# Shaping a minibinder for a head-tail adaptor protein

The target is a head-tail adaptor protein from Erysipelotrichaceae.

Target sequence: MEGEVPVRYDTRVELIHQEPGAYDPLTGNYADAVEVSKTVWADVTDTGLQEKALIGGKAGEDSRTVRLQQKPDFQFEKVCIDGKLYQIDTVRRYRIRETLYVSRVST

Starting binder: NPRIEYIMRKVIEKIANGERASLMLYAVHALDKLSKKELEYYYKMFDDAKNDLKKKGAPEFILILLDVMLDNIQEAIDEQ

Nothing here was tested in a lab: all structures and effects on binding are a model's predictions.

## The faces of helices 2 and 4

What happens when the binder's isoleucine 64 changes to threonine and aspartate 71 to alanine?

Result: The modelled interface improves, and both mutations are kept. Thr64 rests against the target's Leu54 as isoleucine did, and position 71 still only grazes its Arg92. The binder's Glu79 gains a hydrogen bond to the target's Arg95 backbone, but the mutated sites offer no clear explanation.

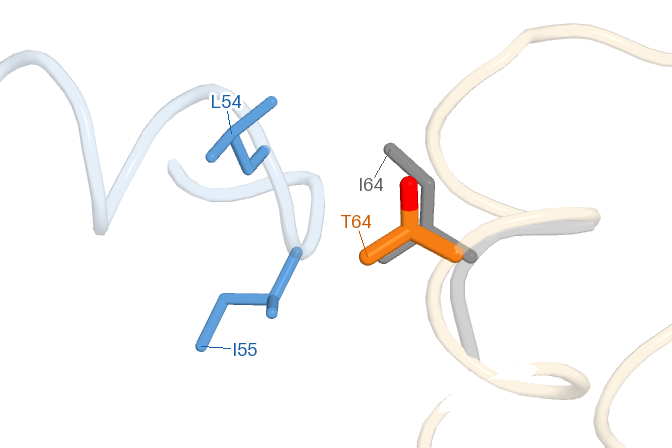
Isoleucine 64 to threonine near Leu54 and Ile55, with the old side chain gray, the new orange and target residues blue. Each close-up shows one of several predicted models, with close polar atoms joined by dashes; the text counts only contacts that most of the models share.

What about methionine 24 to isoleucine with leucine 31 to glutamate?

Result: Affinity is expected to fall sharply, and no reliable binding pose emerges. Both original helix 2 residues are marginal, Met24 near the target's Thr90 and Val91, Leu31 near its Arg93. Such faint contacts do not explain the loss.

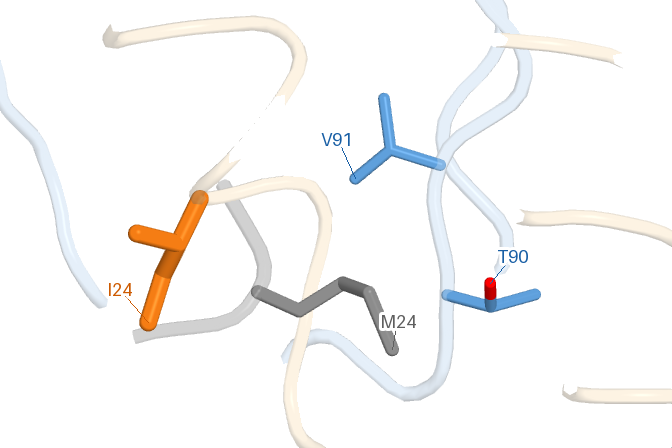
Methionine 24 to isoleucine, overlaid on the earlier pose beside the target's Thr90 and Val91.

How does phenylalanine 61 to isoleucine fare alongside glutamate 75 to alanine?

Result: The modelled interface deteriorates badly. Ile61 still meets the target's Ile55 and Gly56, but alanine cannot keep the salt bridge to its Arg92, and packing slips elsewhere. The missing charge or the smaller hydrophobic side chain could be responsible.

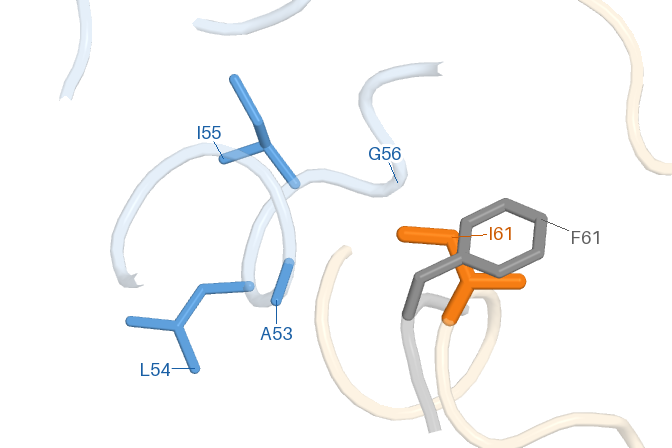
Phenylalanine 61 to isoleucine beside the target's Leu54, Ile55 and Gly56.

Next, what of tyrosine 26 to valine and asparagine 72 to histidine?

Result: Predicted affinity drops steeply, with no trustworthy pose. Tyr26 lay against the target's Gln75, while Asn72 hydrogen-bonded to its Arg92 and the backbone of Val91 and Arg93. A histidine ring may not reproduce that amide's geometry.

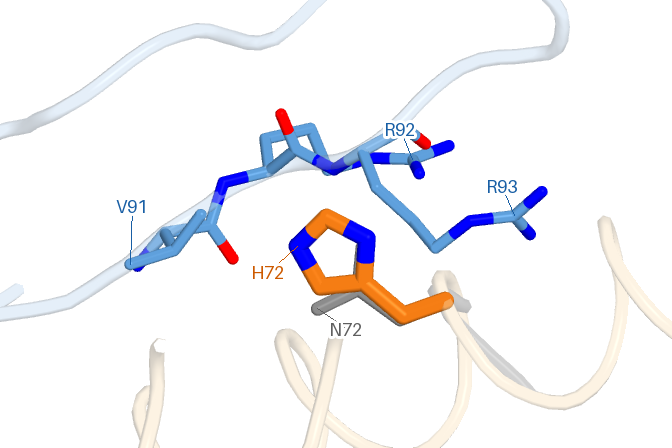
Asparagine 72 to histidine, placed on the earlier pose by the target's Val91, Arg92 and Arg93.

What if leucine 31 to glutamate is paired with valine 68 to glutamine?

Result: This is expected to reduce affinity greatly, and the binder's placement is uncertain. Val68 sat loosely over the target's strand from Thr90 to Arg92, where a polar replacement may fit poorly. Glu31, shared with the second step, is also a suspect.

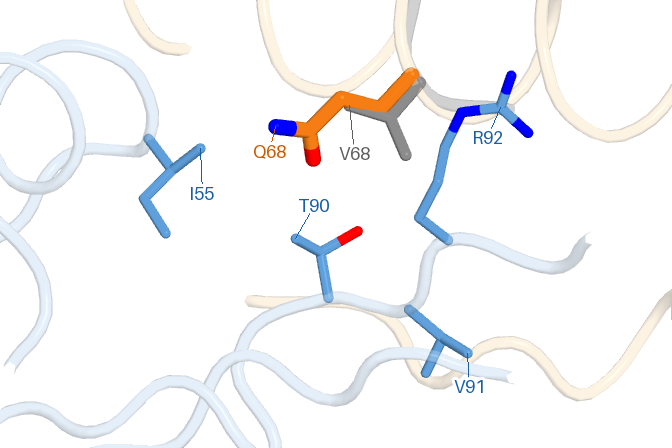
Valine 68 to glutamine, superimposed on the earlier pose near the target's Thr90, Val91 and Arg92.

## The loop before helix 2 and the target's strand

What follows from alanine 21 to glycine and glutamate 75 to aspartate?

Result: The pair is expected to enhance affinity and joins Thr64 and Ala71 in the best design so far. Where Ala21 only brushed the target's Ile88, Gly21 makes a backbone-to-backbone hydrogen bond, perhaps because glycine frees the loop to turn. Asp75, though shorter, retains the salt bridge to the target's Arg92.

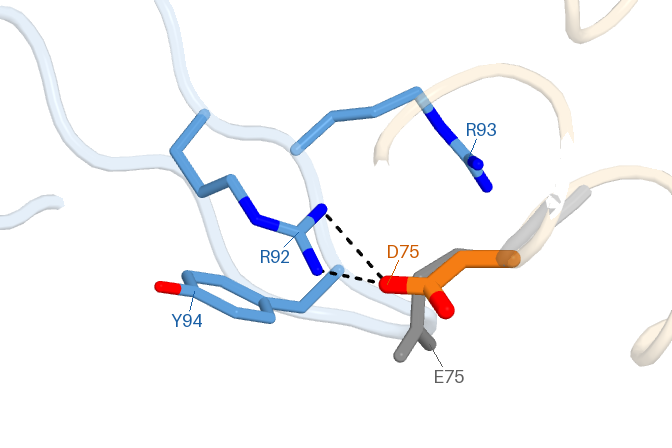
Glutamate 75 to aspartate beside the target's Arg92, Arg93 and Tyr94.

How about arginine 20 to lysine with asparagine 72 to aspartate?

Result: The modelled interface deteriorates severely, leaving no dependable pose. Arg20 had a salt bridge to the target's Asp89 and a hydrogen bond to its Ile55 backbone. Lysine keeps that charge, whereas aspartate at 72 gives up asparagine's ability to donate hydrogen bonds.

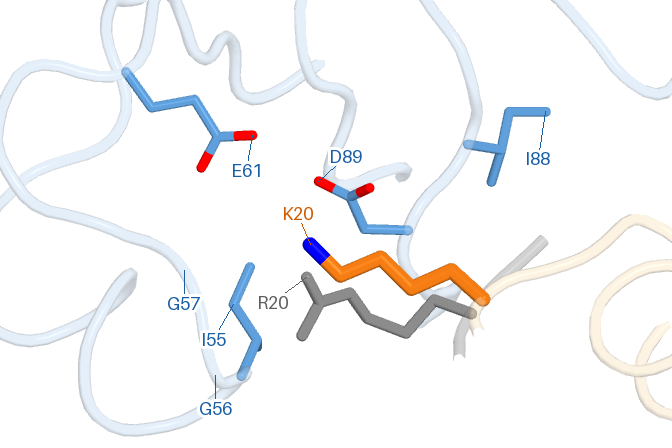
Arginine 20 to lysine near the target's Ile55 and Asp89.

And valine 28 to tyrosine with asparagine 72 to aspartate?

Result: Expected affinity is far lower, again without a credible pose. Val28 nestled against the target's Val91 and Arg93, where tyrosine may be too bulky. Asp72 recurs too, suggesting that nearby arginines cannot make up for a lost amide.

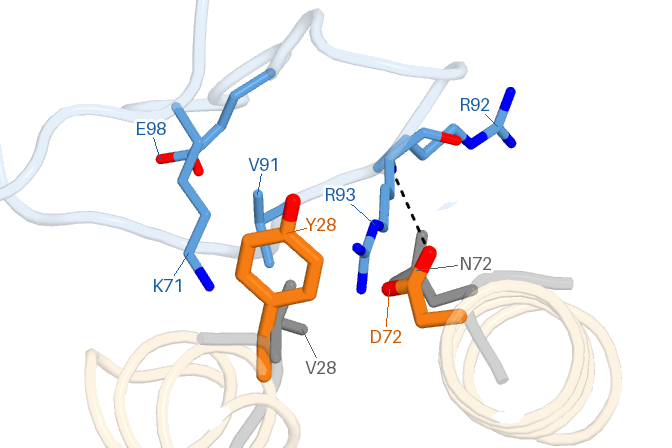
Asparagine 72 to aspartate and valine 28 to tyrosine around the target's Val91, Arg92 and Arg93.

## Helix 2 and its neighbors

What do leucine 25 to valine and alanine 71 to leucine do?

Result: Predicted affinity is essentially unchanged, so neither is adopted. Val25 keeps the target's Phe76 and trades Val91 for Ile88, while Leu71 stays peripheral. Several hydrogen bonds disappear, including Gly21's, so that bond seems dispensable here.

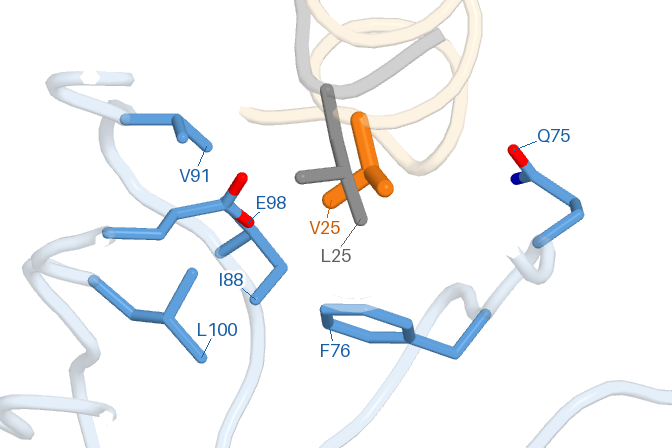
Leucine 25 to valine among the target's Phe76, Ile88 and Val91.

What comes of aspartate 32 to tryptophan plus alanine 76 to asparagine?

Result: A large loss of affinity is predicted. Tryptophan lies against the target's Lys71 and Arg93 but forfeits aspartate's salt bridges to them. Position 76 hardly reaches Arg93 either way, making the lost charge the likelier cause.

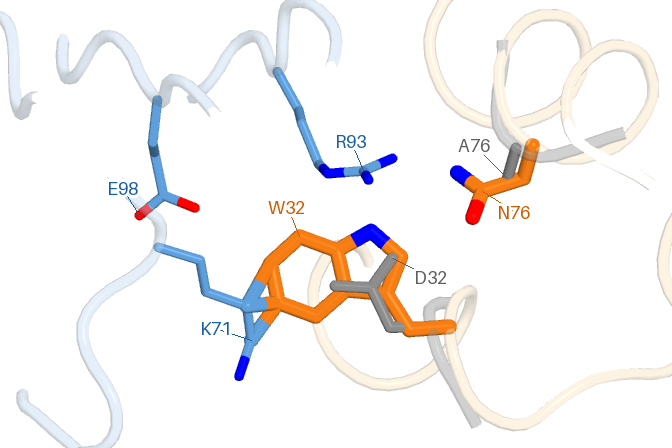
Aspartate 32 to tryptophan and alanine 76 to asparagine near the target's Lys71 and Arg93.

How does the binder respond to histidine 29 to tyrosine and phenylalanine 61 to isoleucine?

Result: The modelled interface deteriorates markedly. Tyr29 keeps histidine's contacts with the target's Pro72 and Glu98 and adds Phe76 and Arg93, but Ile61 now only skims its Leu54 and Ile55. The binder also loses salt bridges from Asp32 to Lys71 and Glu79 to Arg93. Extra packing apparently does not compensate.

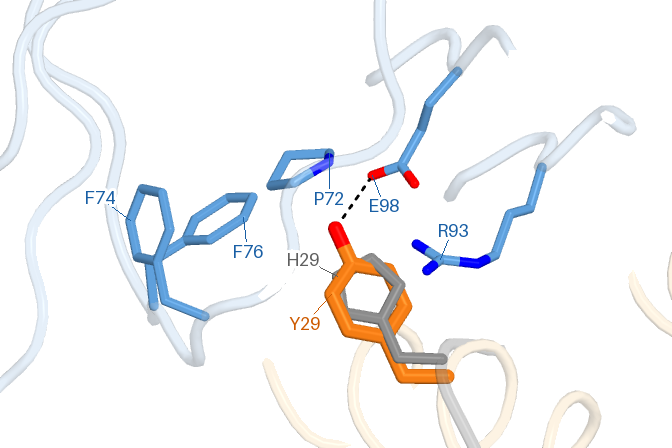
Histidine 29 to tyrosine near the target's Pro72, Phe76, Arg93 and Glu98.

What about arginine 20 to leucine with tyrosine 26 to asparagine?

Result: These mutations are expected to reduce affinity substantially. Leu20 still touches the target's Asp89 but makes neither the salt bridge nor the bond to Ile55. Asn26, probably too short, loses tyrosine's packing and hydrogen bonds with the target's Gln75 and Glu77.

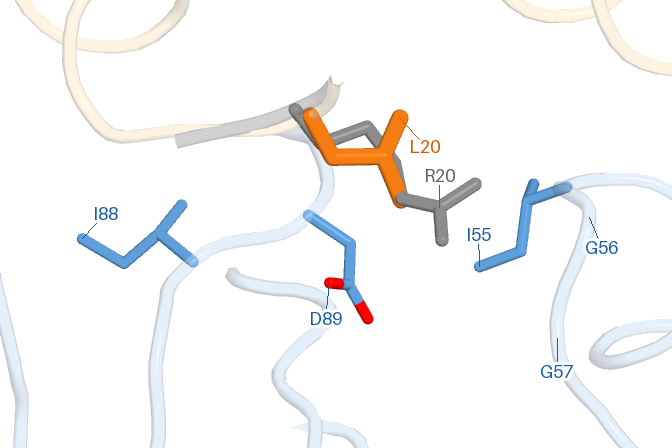
Arginine 20 to leucine beside the target's Ile55 and Asp89.

What if valine 28 goes to serine and leucine 31 to aspartate?

Result: The modelled interface deteriorates. Serine gives up valine's snug fit against the target's Val91 and Arg93, and Asp31 forms no salt bridge with that arginine. Losing hydrophobic residues from this helix plausibly outweighs the new contacts elsewhere.

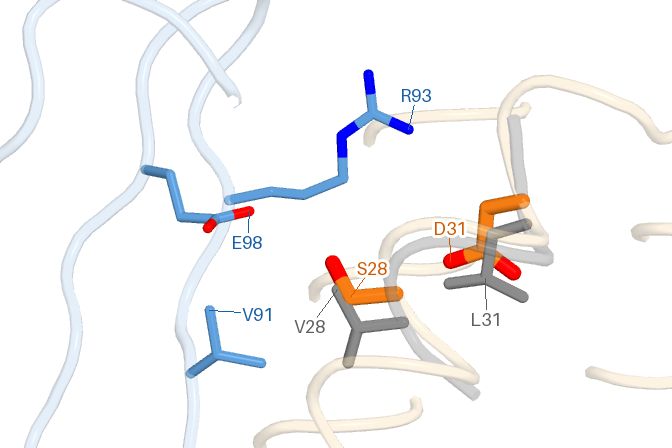
Valine 28 to serine and leucine 31 to aspartate near the target's Val91 and Arg93.

## Around the target's Asp89 and Arg93

What is the effect of arginine 20 to glutamate and leucine 25 to glycine?

Result: Affinity is expected to decline. Glu20 loses the target's Asp89, which probably repels it, and only brushes Gln87. Glycine has no side chain to cover the target's Phe76 and Val91.

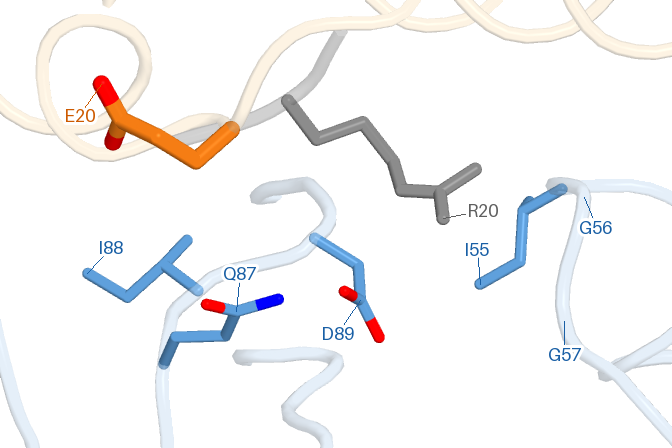
Arginine 20 to glutamate near the target's Gln87 and Asp89.

How does arginine 20 to lysine fare with leucine 31 to alanine?

Result: The modelled interface holds about level, and the best design so far stays. Lys20 keeps the bond to the target's Ile55 backbone and touches Asp89 without a salt bridge. Ala31 drifts out of contact, and Tyr26 loses its hydrogen bonds. Since lysine is tolerated here, Asp72 probably drove the earlier loss when the two were paired.

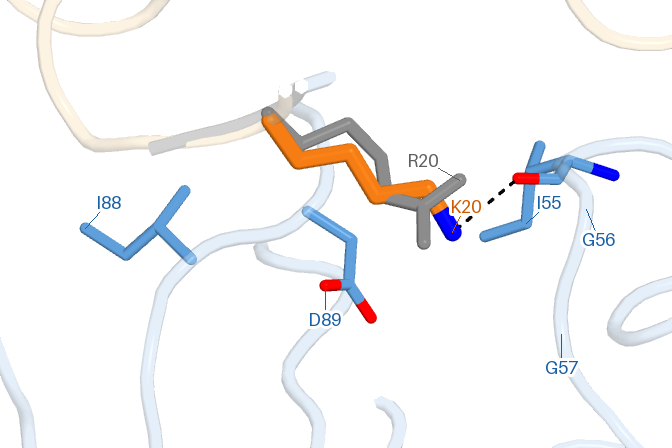
Arginine 20 to lysine beside the target's Ile55, Ile88 and Asp89.

What about histidine 29 to asparagine and asparagine 72 to leucine?

Result: Predicted affinity plunges, and no convincing pose is found. Leucine's side chain cannot hydrogen-bond to the target's strand, and Asn29 may fall short of its Pro72 and Glu98.

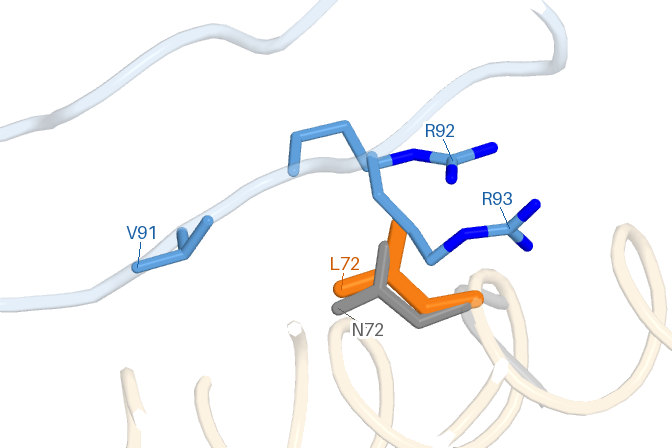
Asparagine 72 to leucine, overlaid on the earlier pose at the target's Val91, Arg92 and Arg93.

What do arginine 20 to tyrosine and alanine 76 to methionine bring?

Result: They are expected to reduce affinity. Tyr20 preserves the bond to the target's Ile55 but has no charge for Asp89, while Met76 settles against its Arg93. Hydrogen bonds from the binder's Gly21 and Tyr26 vanish, though earlier steps tolerate similar losses, so the cause is unclear.

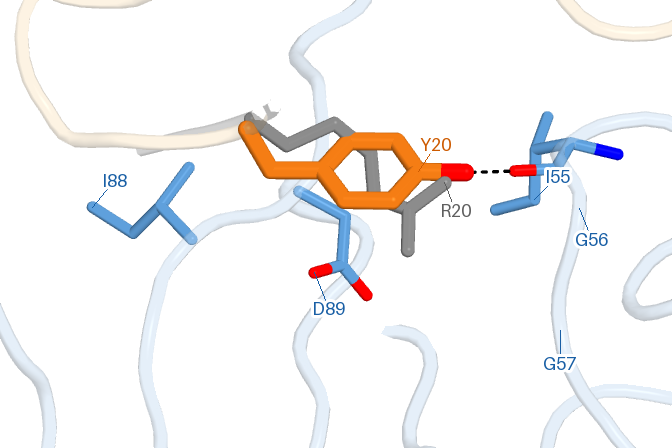
Arginine 20 to tyrosine near the target's Ile55 and Asp89.

What happens with aspartate 32 to serine and leucine 65 to lysine?

Result: The modelled interface deteriorates. Ser32 no longer engages the target's Lys71 or Arg93. Lys65 keeps its Ile55 but loses Thr90, and brings a charge to a site that probably prefers hydrocarbon.

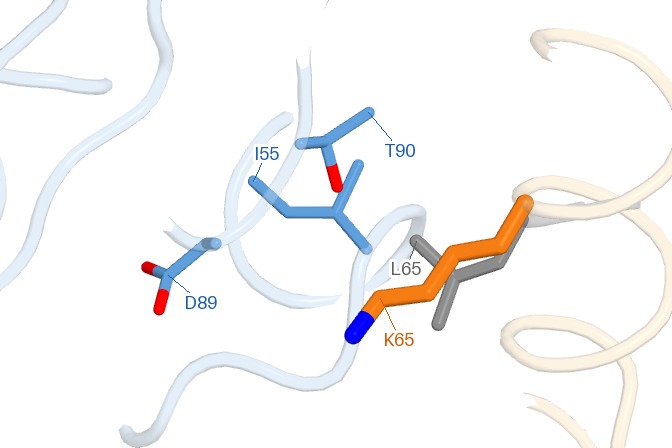
Leucine 65 to lysine beside the target's Ile55 and Thr90.

And valine 68 to asparagine with glutamate 79 to glutamine?

Result: Lower affinity is predicted. Asn68 adds hydrogen bonds to the target's Thr90 and Val91 backbone, but Gln79 loses the salt bridge to its Arg93 and the bond to its Arg95 backbone. The new bonds may not repay the lost charge.

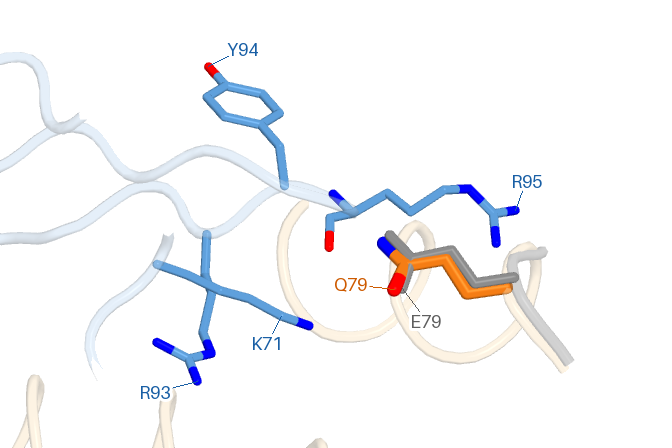
Glutamate 79 to glutamine near the target's Arg93 and Arg95.

## The whole interface

The best design overall comes from the sixth step and carries Gly21, Thr64, Ala71 and Asp75. Its interface is confidently predicted and improves on the starting one.

Final binder: NPRIEYIMRKVIEKIANGERGSLMLYAVHALDKLSKKELEYYYKMFDDAKNDLKKKGAPEFILTLLDVMLANIQDAIDEQ

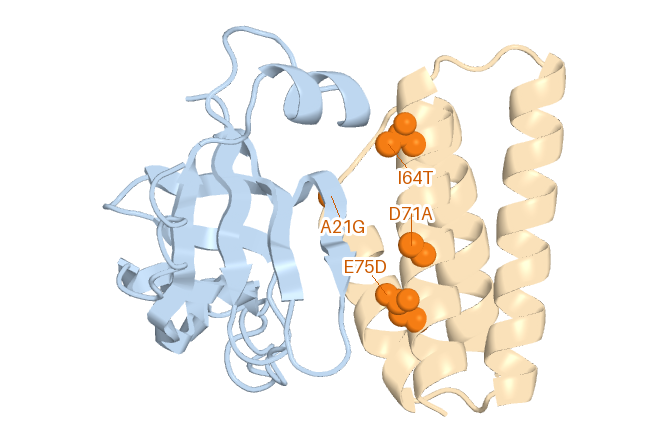
The final complex, with the target pale blue, the binder pale orange and side chains changed from the start as orange spheres.

Because mutations come in pairs, preferences at single positions are inferences. The predictions most clearly favor asparagine at binder position 72, bonded to the target's strand from Val91 to Arg93. Every variant replacing it lacks a reliable pose.

Around that anchor, they favor acidic binder residues at 32, 75 and 79, facing the target's Lys71, Arg92 and Arg93. Position 20 suits arginine or lysine near the target's Asp89, with glycine following at 21.

For packing, the predictions favor leucine or valine at binder position 25, valine at 28 and 68, phenylalanine at 61 and leucine at 65, with Tyr26 and His29 retained. They argue against acids at 20 or 31, bulk at 28, and trading the acidic residues' salt bridges for extra contact.